Student: The target is Lectin 3 from Artemisia annua: MAANLRLGEMSVRVGPWGGEDGSQWQYEIKADERITGYLVCANSECVYALHLNVDPKNQVLKLFGDVGGDRAPGRCDTFNFEDDEHITGFSGTYATNEAGNTYVTSLSFITNKQTYGPTGTPRGTSFLLPVTQGKFVGYFGWFSAGLSSLGAILKATL

The starting design is an 83-residue minibinder: MKAKKVKVKASYDKETKILTIEISLKLKDGKLIPIMTIEANPKSKPKDKKPVVEFEQKDENGKVIVRQQVIISADGEVEVREI

In silico complex, binder last:
């Protein structure tokens, strides 16, 4: 069995769902890190912030956006996972406004235990990504004044 | 480095609207070992035939040895494309 199971490192990027307004961003957690929760902020027009809570050391990683920001008043949801709880998918909606900009209008995160959200106001085209085998290790997308699109970064569970 | 390239299979069931992507390693005897399975729900519609999945595999030195895209058309046809 000398070399048959040598894969190196493999990652999969799924998506993104939405548009390509603004700038590309991505985040990937380290191999020894675990996502333990989310902070998601949205207003009536878009999701505009997403932060991860990550163990060890209870780190907060800003994927995009600021809680207070320069957005119109919005609302933030905080999701805290149990020790045996992990992300297994996400869902949401996106729409293009009159100016031609596309934003994610609502976002939900799915775990092995429940669905968190939606954060924001569901409107436009729906998307759903369930992952039955594989590990969520990050996200990517496009961001301007708000989130334009969201995708996932997955790794094999060997 | 000696990492083996993975094999990717993709299919789309038009009735259930589920995209299934299976990534596996082919052994010398022809046996496939599955290493990742992704199932996208019917609400996961591609826009303008843009890629739904991009994947890459790196060897032990960090060199990219596989980079492919899976694209689903609006009519449910699936294409796996090298990049």
């Amino acid at each position: 069995m000398a070399a048959n199971l040598r894969l190196g490192e493999m990652s999969v990027r799924v998506g993104p769902w939405g548009g390509e307004d603004g700038s590309q961003w991505q985040y990937e957690i380290k191999a020894d890190e675990r996502i333990t929760g989310y902070l998601v902020c949205a207003n009536s027009e878009c999701v505009y912030a997403l932060h991860l809570n990550v163990d060890p050391k209870n780190q907060v990683l800003k994927l995009f956006g600021d809680v207070g920001g320069d957005r119109a008043p919005g609302r933030c949801d905080t999701f805290n996972f149990e020790d045996d709880e992990h992300i297994t998918g996400f869902s949401g909606t996106y729409a293009t406004n009159e100016a031609g900009n596309t934003y994610v209008t609502s976002l939900s995160f799915i775990t092995n235990k429940q669905t968190y959200g939606p954060t924001g106001t569901p409107r436009g085209t729906s998307f759903l990504l369930p992952v039955t085998q594989g590990k969520f290790v990050g996200y990517f997308g496009w961001f301007s004044a708000g989130l334009s699109s969201l995708g996932a970064i997955l790794k094999a569970t060997l | 480095m000696k990492a083996k390239k993975v094999k990717v299979k993709a299919s789309y069931d038009k009735e259930t609207k589920i995209l299934t992507i299976e990534i596996s390693l082919k052994l010398k005897d022809g046996k496939l070992i599955p290493i990742m399975t992704i199932e996208a729900n019917p609400k996961s519609k591609p826009k303008d035939k843009k890629p739904v999945v991009e994947f890459e595999q790196k060897d032990e030195n960090g060199k990219v040895i596989v980079r492919q895209q899976v694209i689903i058309s609006a009519d449910g046809e699936v294409e796996v494309r090298e990049i």

Where do they meet?

Tutor: Binder residues Val52 to Lys58 form backbone hydrogen bonds along the target's Glu9 to Gly15. The binder's neighboring third strand lies against target Met10, Val12 and Leu154, with loops flanking the site. All structures and binding effects here are computed, not measured.

Student: What does K4L+L25M+E56P do?

Tutor: Predicted binding is much weaker, and no reliable pose emerges. Originally, binder Lys4 and Glu56 make backbone hydrogen bonds with target Arg6 and Ser11, while Leu25 touches target Leu5 and Leu7. Proline lacks an amide hydrogen and plausibly disrupts strand pairing, though the replacements aren't separated.

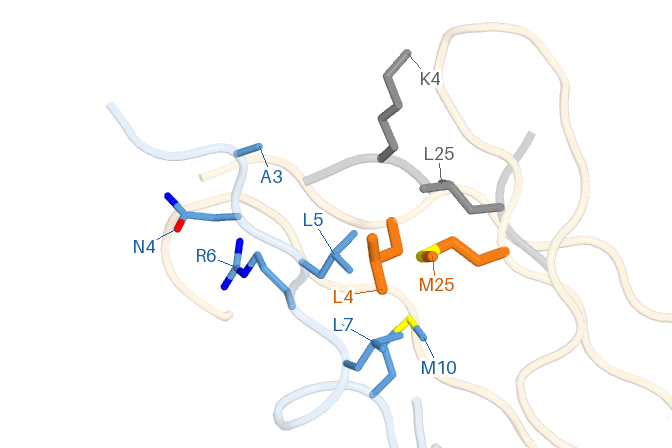
L25M and K4L near target Leu5, Arg6 and Leu7, with old side chains gray, new ones orange and target residues blue. Throughout, dashed lines are the polar contacts of just the one model drawn; a bond that most other predictions lack is treated as absent in the text.

Student: And T37P+N41D+K43D?

Tutor: It is a poorer predicted binder, again without a dependable pose. In the starting design, Thr37 pairs with the backbone of target Gln133, and the binder's loop residues Asn41 and Lys43 graze target Leu128 and touch Ser126, respectively. Proline may spoil that pairing, but the added negative charges could also matter.

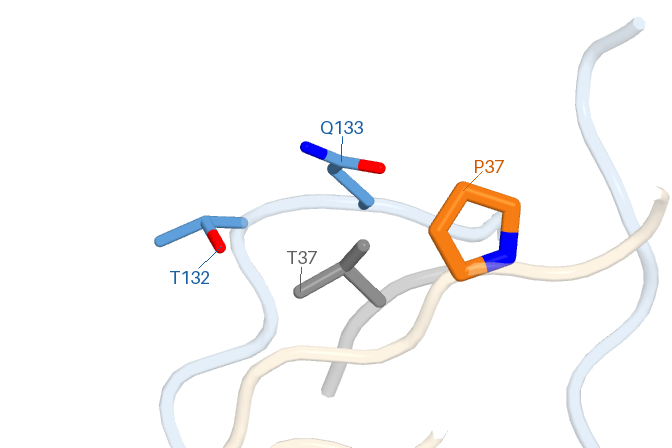
T37P beside target Thr132 and Gln133.

Student: What about I38F alone?

Tutor: Predicted binding is essentially unchanged. On the third strand, Ile38 touches target Leu154, whereas phenylalanine also reaches Val12, Val14, Leu129 and Val131. The ring suits that hydrophobic patch, yet the wider contact brings no clear gain, so the starting design stays.

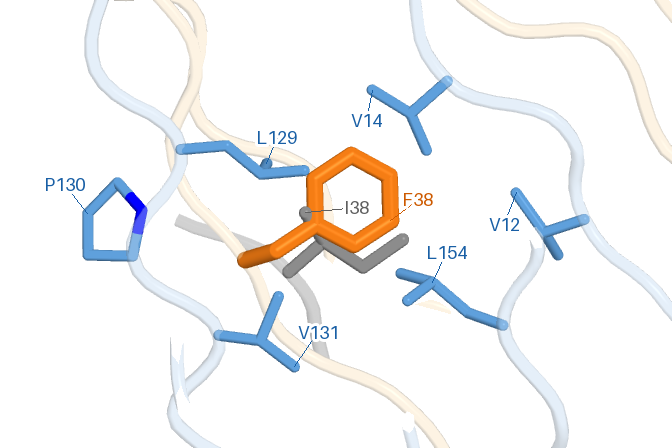
I38F among target Val12, Val14, Leu129, Val131 and Leu154.

Student: How does I35V fare?

Tutor: It is predicted to boost binding and becomes the current lead. Ile35, on the same strand, touches target Leu7, Met10 and Leu158. Valine keeps Leu7, meets Ala156 and gains backbone hydrogen bonding with Thr157. Its shorter side chain may let the backbones approach.

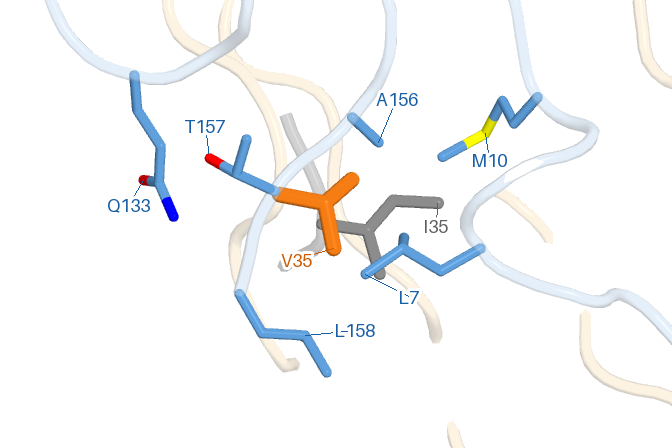
I35V near target Leu7, Ala156 and Thr157.

Student: What happens with K4S+L25M?

Tutor: The pair is predicted to diminish binding. Binder Lys4 has no stable contact in the current lead, while serine hydrogen-bonds to the backbone of target Asn4. Methionine adds target Leu5 to Leu25's contact with Leu7. These gains don't explain the decline.

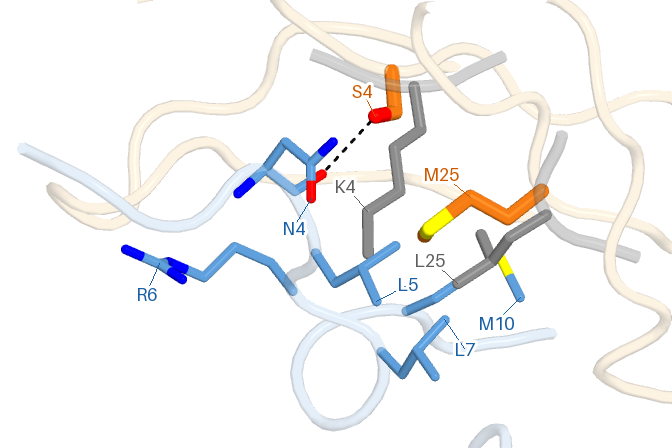
L25M and K4S near target Asn4, Leu5 and Leu7.

Student: And K45F?

Tutor: Predicted binding stays about level, so it isn't kept. Lys45, in a binder loop, has no lasting contact. Phenylalanine settles against target Trp17, but binder Ala40 loses that same partner, perhaps offsetting the gain.

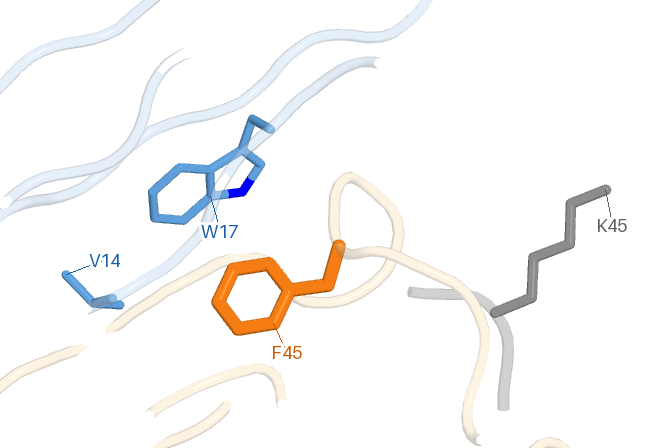
K45F near target Val14 and Trp17, with the old binder laid onto the new pose.

Student: What comes of M36F+A40V+Q57R?

Tutor: This candidate is a comparable predicted binder, and the current lead stands. Phe36 retains Met36's contacts with target Val12, Leu154, Lys155 and Ala156, adding Met10 and Ser11. Val40 only skims target Trp17, where alanine rests, and Arg57 trades glutamine's contact with target Leu5 for Met10. Gains and losses may cancel.

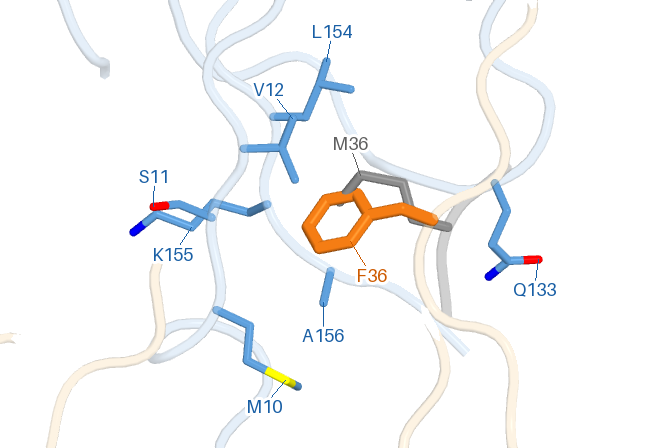
M36F beside target Met10, Val12, Leu154 and Ala156.

Student: How about I33R+N41E+I65L?

Tutor: Predicted binding is weaker. Binder Asn41 hydrogen-bonds to the backbone of target Ser126 and Leu128 and touches Phe127. Glutamate, whose side chain cannot donate such bonds, has just a backbone bond to target Trp17. That loss may outweigh Arg33's closer contact with target Leu158 and Leu65's new one with target Ala3.

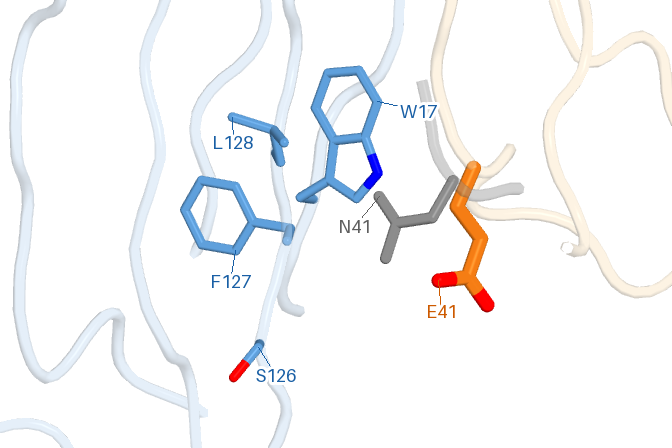
N41E near target Trp17, Ser126, Phe127 and Leu128.

Student: What does M36I+I38F give?

Tutor: A much better predicted binder, which becomes the current lead. Ile36 keeps methionine's contacts with target Val12, Lys155 and Ala156 but releases Leu154. Phe38 spreads beyond Leu154 to Val12, Val14, Leu129 and Val131. Since I38F alone is neutral in the starting design, the ring may need a compact, strand-favoring neighbor, though Ile36 could also help independently.

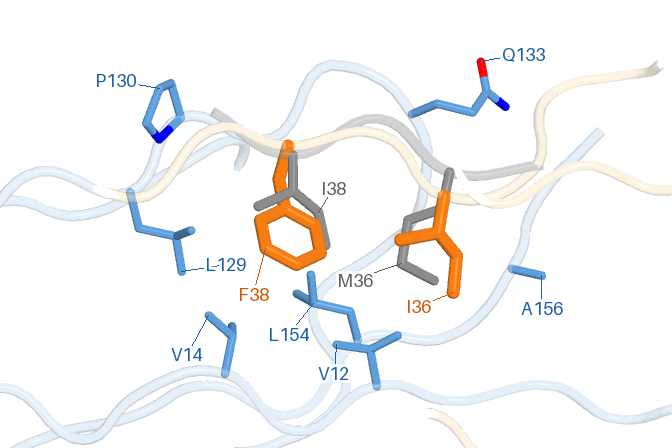
M36I and I38F against target Val12, Val14, Leu129 and Leu154.

Student: And V35I+Q57I?

Tutor: Together they are predicted to diminish binding. Restoring Ile35 regains target Leu7 but forfeits backbone pairing with Thr157, while binder position 57 moves from target Met10 to Val12. The pose shifts, and Phe38 loses target Val12 and Leu154. This fits a preference for Val35, although Ile57 may contribute.

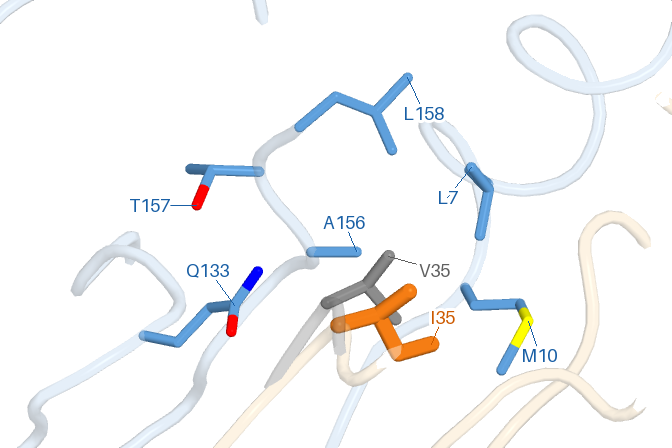
V35I near target Leu7, Met10, Ala156 and Thr157.

Student: What about I36W+E60W?

Tutor: Predicted binding is far weaker. Trp36 adds target Met10, Ser11 and Leu154 to isoleucine's contacts, but neighboring Val35 stops resting against target Thr157. Trp60 merely brushes target Leu5 and Arg6, where glutamate has no firm contact. Crowding at position 36 is plausible but unproven.

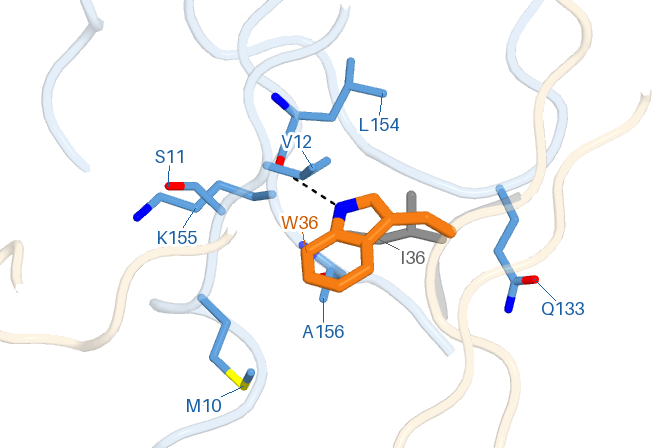
I36W beside target Met10, Ser11, Val12 and Leu154.

Student: How does V35L do?

Tutor: It makes a poorer predicted binder. Leucine retains valine's contacts with target Met10 and Ala156 but loses Thr157, including the backbone pairing. Like isoleucine, it is larger than valine and may hold the chains apart.

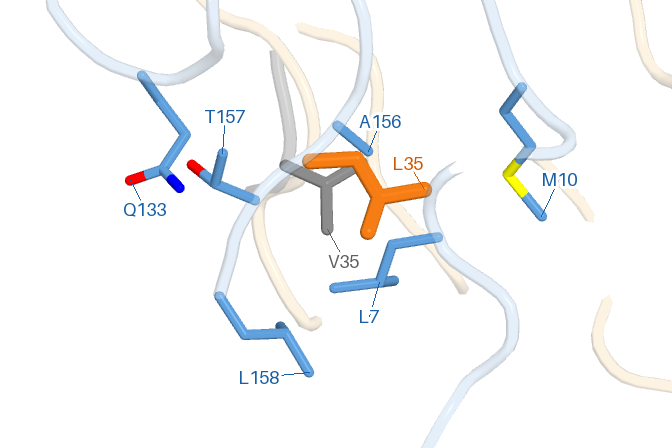
V35L near target Met10, Ala156 and Thr157.

Student: And A3V+S11T+R67K?

Tutor: Predicted binding is stronger, making this the current lead. Val3, near the binder's N-terminus, gains a hydrophobic contact with target Leu5 that alanine lacks. Binder positions 11 and 67 have no persistent target contact before or after. Val3 offers the visible explanation, but its effect isn't isolated.

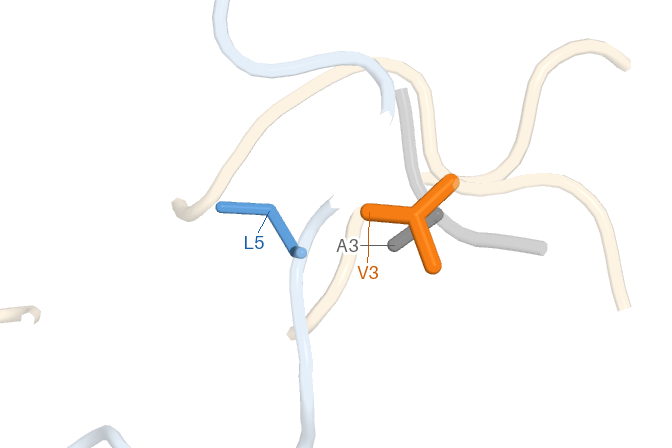
A3V beside target Leu5.

Student: What follows from K14E+A40I?

Tutor: They are predicted to diminish binding sharply. Binder position 14 makes no steady contact either way. Ile40 gives up alanine's contact with target Trp17 and just grazes Val14. Binder Asn41 loses hydrogen bonds to target Trp17 and Leu128, and Lys43 loses its bond to Gly18, suggesting that the extra bulk displaces this binder loop.

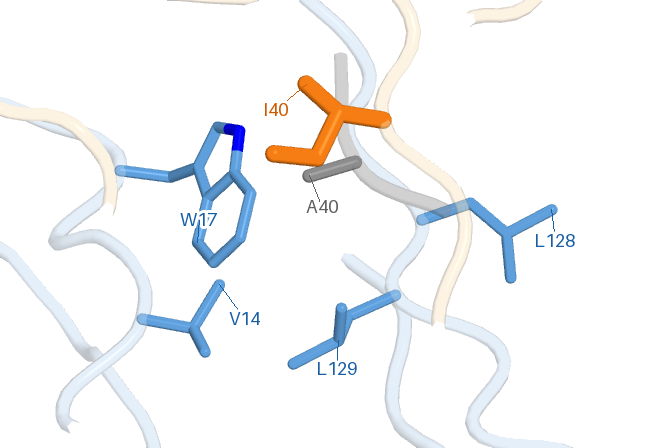
A40I near target Val14, Trp17 and Leu128.

Student: What about F38W+A40W?

Tutor: This is a far poorer predicted binder. Trp38 covers phenylalanine's patch except for target Leu154, and Trp40 adds target Gly15 to alanine's Trp17 contact. The same Asn41 and Lys43 hydrogen bonds vanish, again suggesting crowding, though either tryptophan could be responsible.

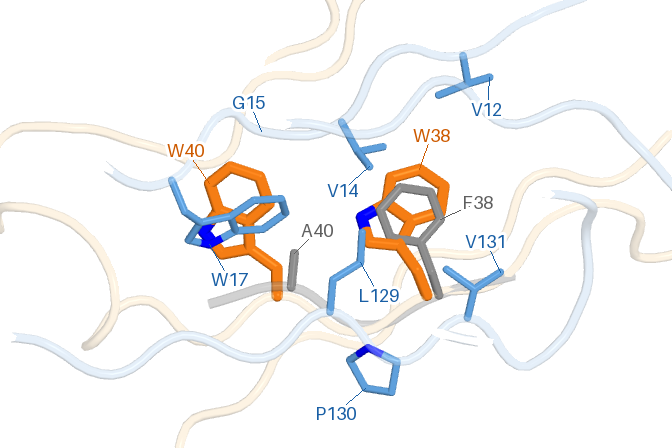
F38W and A40W near target Val12, Val14, Gly15 and Trp17.

Student: And K4D+L25Q+E60D?

Tutor: Predicted binding weakens. Around target Arg6, Asp4 makes a glancing contact that lysine lacks, Gln25 bonds to the backbone, and Asp60 forms a salt bridge where glutamate simply touches. However, Leu25's contact with target Met10 and Val3's with Leu5 disappear. The polar gains may not repay those hydrophobic losses.

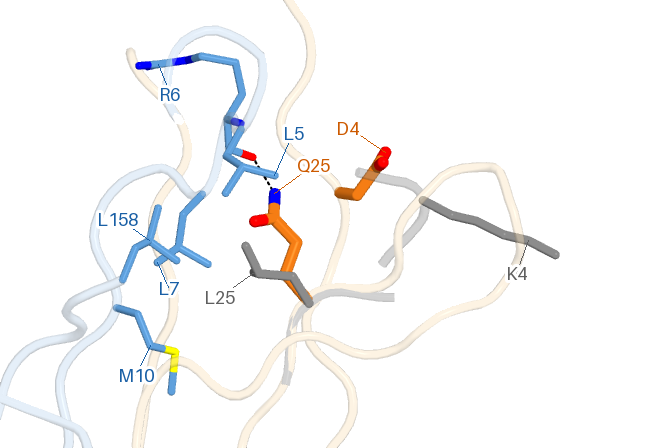
L25Q and K4D near target Leu5, Arg6 and Met10.

Student: How does V3A+T37P+Q57I fare?

Tutor: It is predicted to diminish binding greatly. Ala3 hardly reaches target Leu5, which valine contacts, and Ile57 exchanges glutamine's Leu5 contact for Leu7. Pro37 loses threonine's backbone bonds with target Thr132 and Gln133. The pose moves, and Val35's pairing with target Thr157 breaks. Proline is a likely contributor, though not isolated.

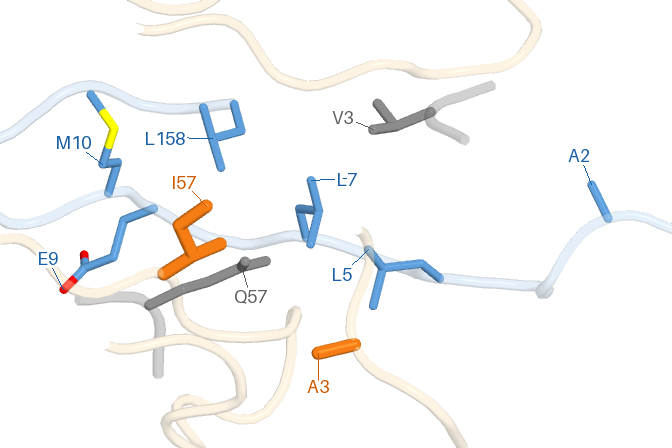
Q57I and V3A near target Leu5, Leu7 and Met10.

Student: Which design is best overall?

Tutor: The one carrying A3V+S11T+I35V+M36I+I38F+R67K. It is a much better predicted binder than the start, with a confidently modelled interface.

Its sequence is: MKVKKVKVKATYDKETKILTIEISLKLKDGKLIPVITFEANPKSKPKDKKPVVEFEQKDENGKVIVKQQVIISADGEVEVREI

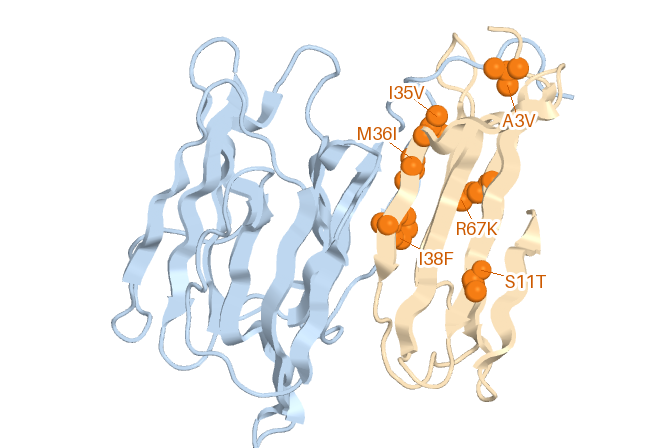
The whole final complex, with the target pale blue, the binder pale orange and side chains that differ from the start as orange spheres.

Student: What does this target want from a binder?

Tutor: The predictions favor backbone pairing along two binder strands. Val52, Glu54, Glu56 and Lys58 follow target Gly15 to Glu9, while Val35, Thr37 and Glu39 engage target Thr157, Thr132 and Gln133, and Pro130, respectively.

They also favor closely fitted hydrophobic side chains: small valine at 35, and isoleucine at 36 together with phenylalanine at 38 over the patch around target Val12. Binder Leu25 and Val3 suit target Met10 and Leu5. A small residue at 40 appears to leave Asn41 and Lys43 room to hydrogen-bond with the target backbone.

They argue against larger residues at 35 and, on evidence from combined replacements, against proline at 37 or 56, tryptophan at 36 or 38, isoleucine or tryptophan at 40, and acidic residues at 41. Extra contacts alone do not ensure stronger predicted binding, especially when backbone hydrogen bonds are lost.